Engineer: How does a small helical protein grip a surface that mixes charges of both signs with polar groups and hydrophobic side chains? That is the problem posed by this site on immunity protein Imm1, from Pseudonocardiaceae.

The target sequence is: MATLKAIFDRETGARPVLIHTLVELDAFVERVRTLAVAQECPAVAEISHADNPWGHAILEVGIGKERGFVRENSTPMRATGTTTEVADPIVYDDQGTGVDIPAGQEVPLDVVRRVLAAFLAHDARIPEDSPDLHVLS

The starting minibinder, 74 residues long, is: SLREEIEELLEEVVDRLPDPAYVQELFEKFIRGDLSDDEKYDLIRQLSNASDDDDANYLAYLFERAFYRERAQQ

Backbone model:
Amino acid sequence: MATLKAIFDRETGARPVLIHTLVELDAFVERVRTLAVAQECPAVAEISHADNPWGHAILEVGIGKERGFVRENSTPMRATGTTTEVADPIVYDDQGTGVDIPAGQEVPLDVVRRVLAAFLAHDARIPEDSPDLHVLS
Amino acid sequence: SLREEIEELLEEVVDRLPDPAYVQELFEKFIRGDLSDDEKYDLIRQLSNASDDDDANYLAYLFERAFYRERAQQ
């Protein structure tokens, strides 16, 4: 049975949130979204397989009020959105450090939720044919 | 940066670890990129064996994050 672990701040880095169900996953996304709204800056969470700390892929997940992103840390790396966006990057809060996210990787938050649901359903993997992720070059 | 955060937190927790000298040695190897897979495991275990220390647990997570980024970057 796959369990996910999720980390978005120092406290959860020390004691990760465990996610077993879609309800728990949705609650986690809303928890980070609420933080992002309160701090007026979207946040980055890390979500991975709870039982494989050295795992093959980790999701870097951006969660803002209405938009976010997913980057699958794999070889080759995959991300949401497109690679052709020329707009300025967007600053996300990655556990207290600002990071620049290519604007083309941002999608509506509903897409982020859908990608995470697939990750949970497929034992911490996103199918190769997912319509939401594209290989980064 | 992740390395700066690791270094700062290590300075804060090292004296509370079971084997501070060994962890310092492993950190120097980490900086040089010389850690073997067995040494990465040992480093995480040293930090996790401080079991109720949230700062040590967080430092273990930061090292894990660093190791994953190395593998993903080719």

Analyst: Every structure and binding outcome here is a computational prediction, not a laboratory measurement. The model finds no reliable placement for the starting binder. Each design is compared with the parent, meaning the best design so far, and all mutations are in the binder.

Engineer: What happens with Y68F and A72L, both in helix 4?

Analyst: The pair is predicted to improve binding, and this design becomes the parent. The binder now settles into a defined position, with F68 against target I58 and N73, and L72 against target N73 and S74. Removing a hydroxyl and enlarging an alanine plausibly creates a better hydrophobic patch, though neither mutation can take the credit alone.

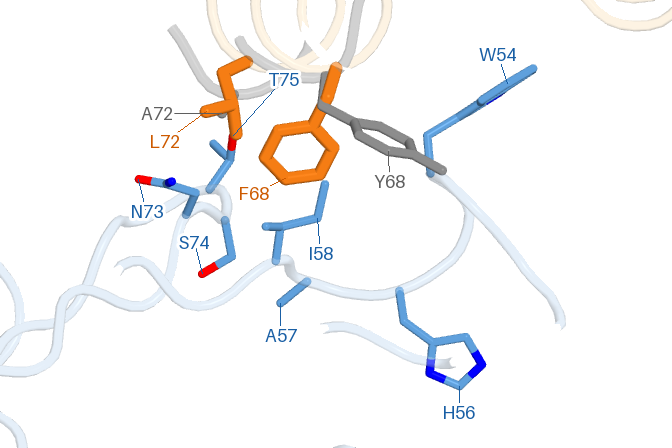
Y68F and A72L near target I58, N73 and S74, with old side chains gray, new ones orange and target residues blue. Dashes in these pictures mark polar contacts in a single prediction; the discussion ignores those that don't recur across predictions.

Engineer: What about N49K in helix 3, together with F68Y?

Analyst: Predicted binding is about the same, so the parent stays. Position 49 makes no lasting target contact as either residue. Y68 still rests on target I58 and trades packing on N73 for hydrogen bonds to the backbone of both, while binder S51 gains a backbone hydrogen bond to target R15. Either aromatic ring seems acceptable at 68.

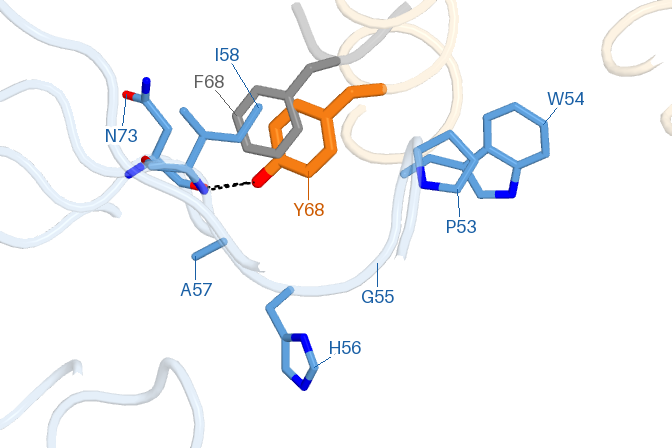
F68Y with target W54, A57, I58 and N73.

Engineer: And D54W with Y58E, in helix 4?

Analyst: That is a large predicted loss, and the binder no longer has a dependable placement. In the parent, D54 touches target A14 and forms a salt bridge with target R15. Binder Y58 lies across target R10, G13 and A14 and hydrogen-bonds to target Q95. Both are replaced at once, so this design cannot apportion the damage.

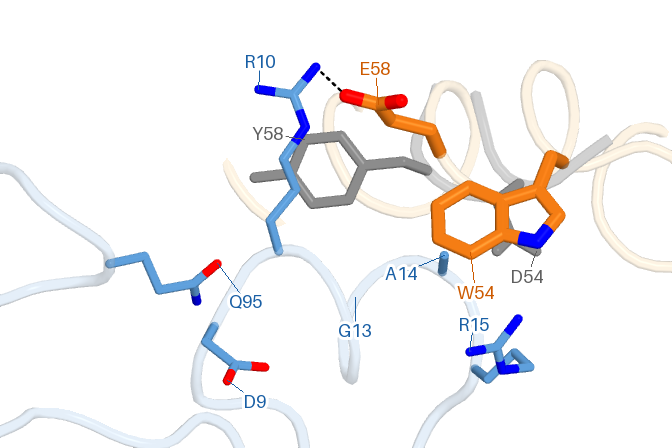
D54W and Y58E beside target R10, G13, A14, R15 and Q95.

Engineer: What does Y58E do alone?

Analyst: It makes the design far less likely to bind, by the model, and leaves no well-defined complex. Glutamate might look like a partner for target R10, but it lacks the broad ring that covers target R10, G13 and A14. That packing, with the hydrogen bond to target Q95, probably matters more than an added charge.

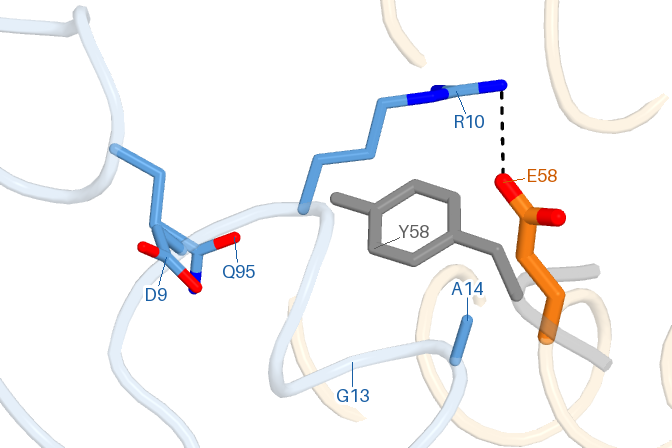
Y58E with target R10, G13, A14 and Q95.

Engineer: How does F67R, further along helix 4, fare?

Analyst: It is expected to reduce affinity, so F67 stays. The phenylalanine leans against W54, a tryptophan in a target loop, and with arginine the binder's position becomes uncertain. Arginine can stack on tryptophan, but this spot appears to prefer a neutral ring.

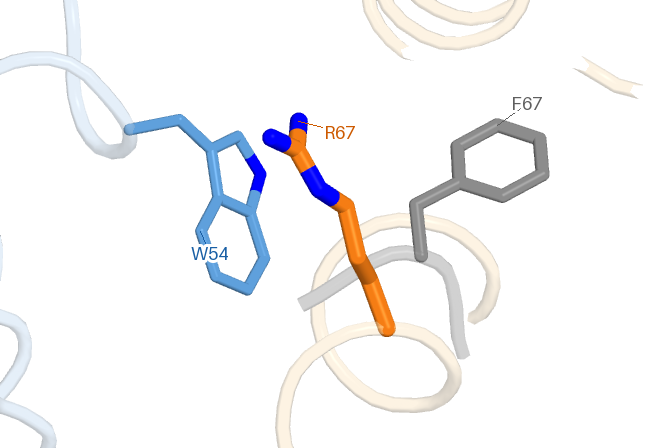
F67R beside target W54.

Engineer: And R65V, in the same helix?

Analyst: The model predicts severely impaired binding. The parent's R65 forms salt bridges with target E46 and D94, whereas the valine design has no convincing docked arrangement. Valine is short, uncharged and less suited to a helix, any of which could contribute.

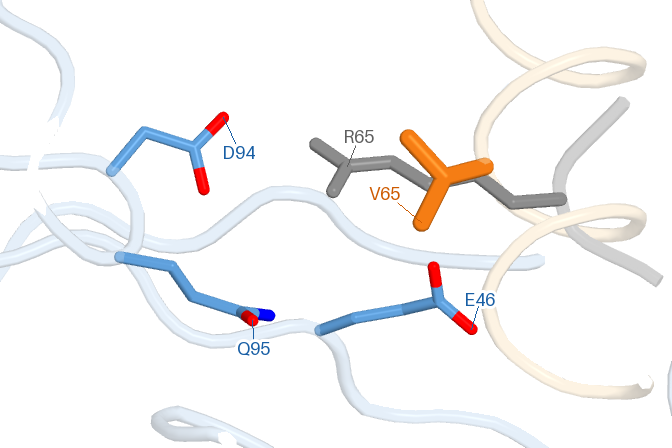
R65V with target E46, D94 and Q95.

Engineer: What comes of Y41E in helix 3 plus D52Y in the following loop?

Analyst: There is no real predicted change, and neither mutation is kept. Binder Y41 contacts target W54 and D52 just grazes target R15, while neither replacement holds a steady contact. Elsewhere, binder R71 gains packing on target W54, and Y58 loses its contact with target A14. The new packing may offset the losses.

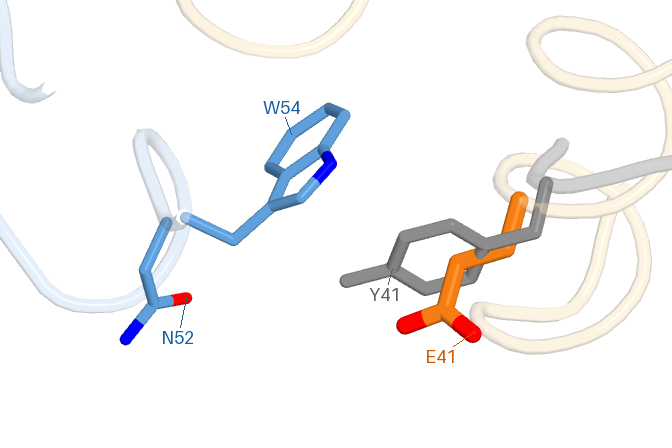
Y41E near target N52 and W54.

Engineer: What about D54W by itself?

Analyst: Expected affinity falls sharply, and the model cannot place the binder reliably. Tryptophan removes the charge that pairs with target R15 and adds bulk where aspartate fits against target A14, so either effect could be responsible. D54W and Y58E are thus each sufficient for a large predicted loss.

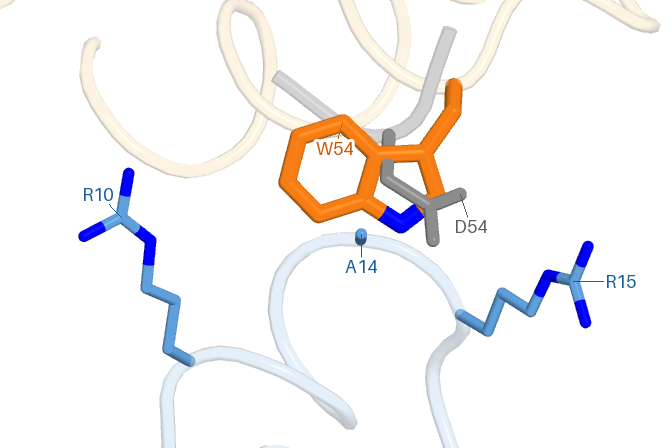
D54W with target R10, A14 and R15.

Engineer: One helical turn along, what does N57Y do?

Analyst: It gives a predicted gain and joins the parent. Asparagine touches only target A14, while tyrosine extends over A14 and R15. Binder R65 also gains packing against target E46. The ring probably helps by covering more of the target's surface while leaving binder D54 paired with target R15.

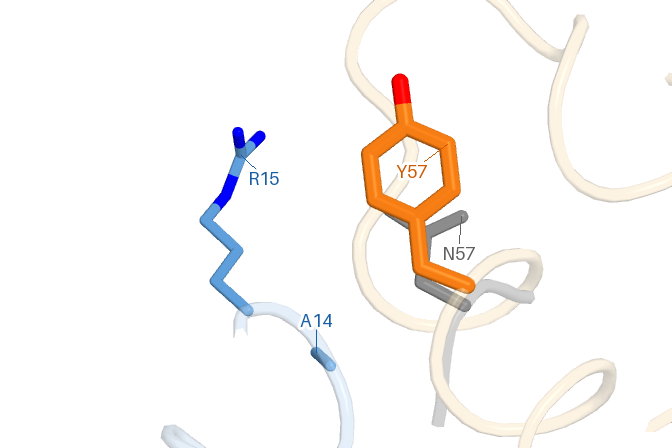
N57Y beside target A14 and R15.

Engineer: How about D54M and E64V, both in helix 4?

Analyst: Together they are predicted to impair binding greatly, with no settled complex. Methionine cannot reproduce the salt bridge from binder D54 to target R15. Valine likewise cannot replace the one to target K5 from binder E64, which also lies against target P53 and W54. Lost charge pairing is a likely cause, but the two effects are not separated.

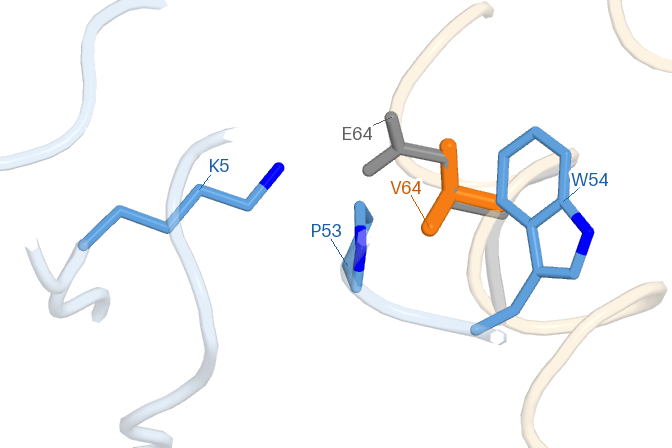
E64V, overlaid on the earlier design's pose, with target K5, P53 and W54.

Engineer: What happens with L72K, near the binder's C-terminus?

Analyst: This design is less likely to bind, by the model. Leucine sits against target N73 and S74, whereas lysine touches and hydrogen-bonds to N73 alone. Binder R65 also switches from target E46 to D94, and binder E64 loses its packing on target W54. The added hydrogen bond apparently does not repay the lost packing, and L72 stays.

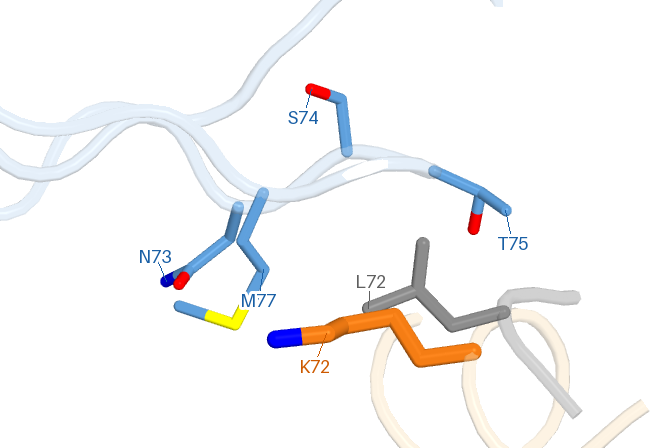
L72K with target N73, S74, T75 and M77.

Engineer: And Y41V combined with F68M?

Analyst: The result is a predicted loss. V41 gives up the tyrosine's contact with target W54, and binder I44 loses that tryptophan too. In this parent F68 spans target W54, A57, I58 and N73, but methionine keeps only W54 and I58. Binder R65 again moves from target E46 to D94. Thinner packing is a reasonable explanation, though it cannot be assigned to either mutation.

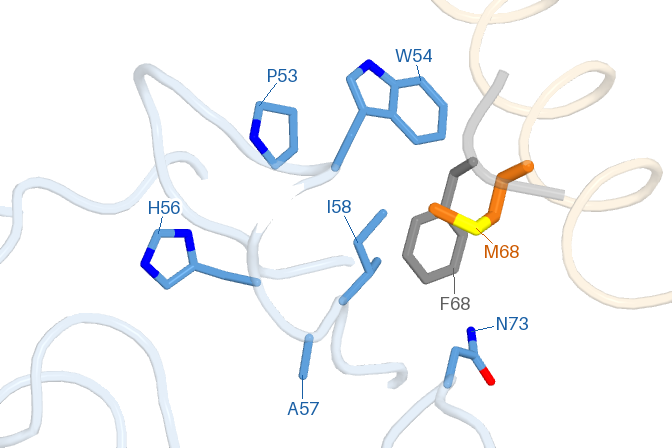
F68M among target W54, A57, I58 and N73.

Engineer: What is the effect of E64L?

Analyst: It is expected to reduce affinity substantially, and no trustworthy placement remains. Leucine could in principle pack against target P53 and W54 as glutamate does, but it cannot pair with target K5. That points to a need for the charge, which also fits the design containing E64V.

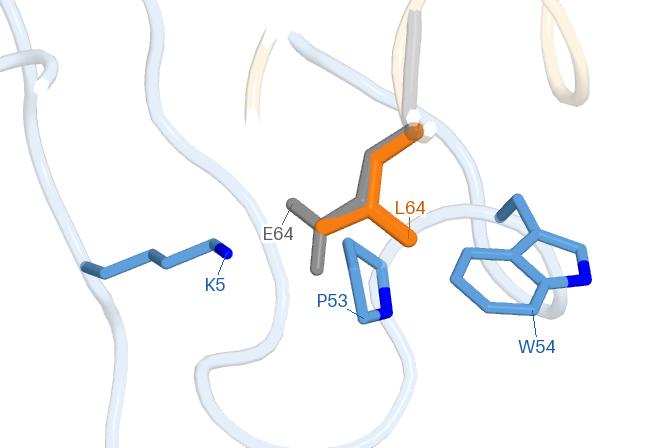
E64L, superimposed on the earlier design's pose, beside target K5, P53 and W54.

Engineer: How does L72N compare with the parent?

Analyst: It is predicted to impair binding. Asparagine keeps contact with target N73 but not S74, and binder I44, E64 and F68 all lose their packing on target W54. Since lysine also gives up target S74, leucine's nonpolar bulk may help seat this end of the helix.

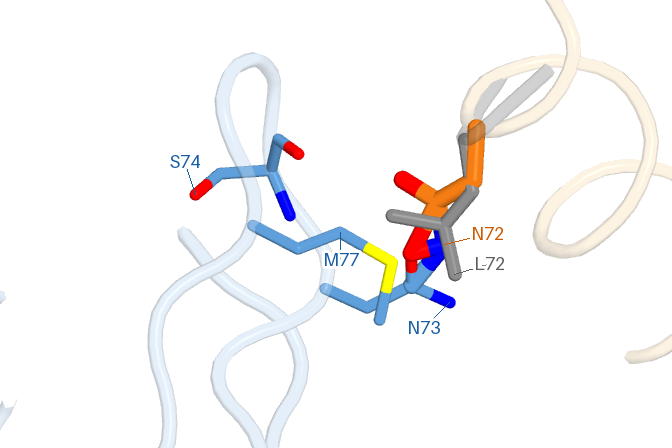
L72N, with the old binder laid onto the new pose, near target N73, S74 and M77.

Engineer: What about D37E, in helix 3?

Analyst: It is expected to enhance affinity and is carried forward. Aspartate has no consistent target contact, whereas glutamate hydrogen-bonds to target W54. The extra methylene presumably gives the same acidic group enough reach. Binder K40 now also rests against target W54, and binder R71 against target G55.

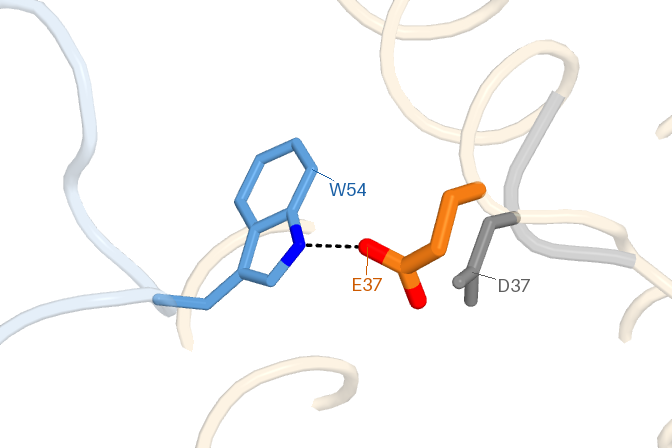
D37E beside target W54.

Engineer: And R69Y, in helix 4?

Analyst: By the model, this design is more likely to bind, and it becomes the parent. Arginine makes no persistent target contact, and tyrosine only brushes target E60 and N73. Such light contact does not explain the gain.

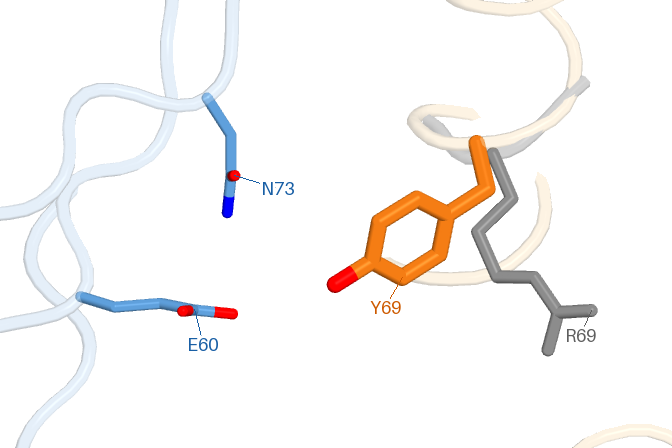
R69Y with target E60 and N73.

Engineer: Which design is best overall?

Analyst: The one carrying D37E, N57Y, Y68F, R69Y and A72L, which has a confidently modelled interface and a large predicted gain over the start.

Its sequence is: SLREEIEELLEEVVDRLPDPAYVQELFEKFIRGDLSEDEKYDLIRQLSNASDDDDAYYLAYLFERAFFYERLQQ

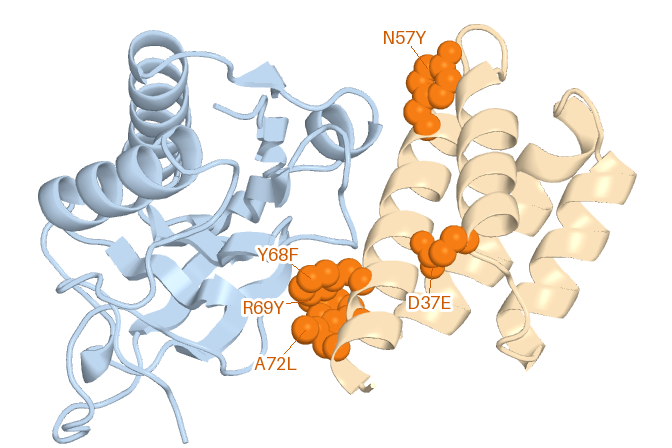
The whole final complex, with the target pale blue, the binder pale orange and side chains that differ from the start as orange spheres.

Engineer: So what does this target want from a binder?

Analyst: The predictions favor a helix that combines matched charges with broad aromatic packing. On helix 4, that means acidic D54 and E64 facing target R15 and K5, and long, basic R65 facing target E46. Binder D52 and D55 add salt bridges to target R15 and R10, although D52 appears replaceable. Tyrosines at 57 and 58 cover the target's surface around A14. Binder Y61 hydrogen-bonds to target E46 and Q95, though no mutation tests it.

They also favor surrounding target W54, with binder F67, F68 and R71 from helix 4, K40, Y41 and I44 from helix 3, and a glutamate at 37 to accept a hydrogen bond. Position 68 seems to suit either phenylalanine or tyrosine against target I58, and 72 suits leucine against target S74. Tyrosine is preferred to arginine at 69, for unclear reasons.

The mutations to avoid, by the model, are hydrophobic replacements for the charges at 54, 64 and 65, charged replacements for the rings at 58 and 67, and polar side chains at 72.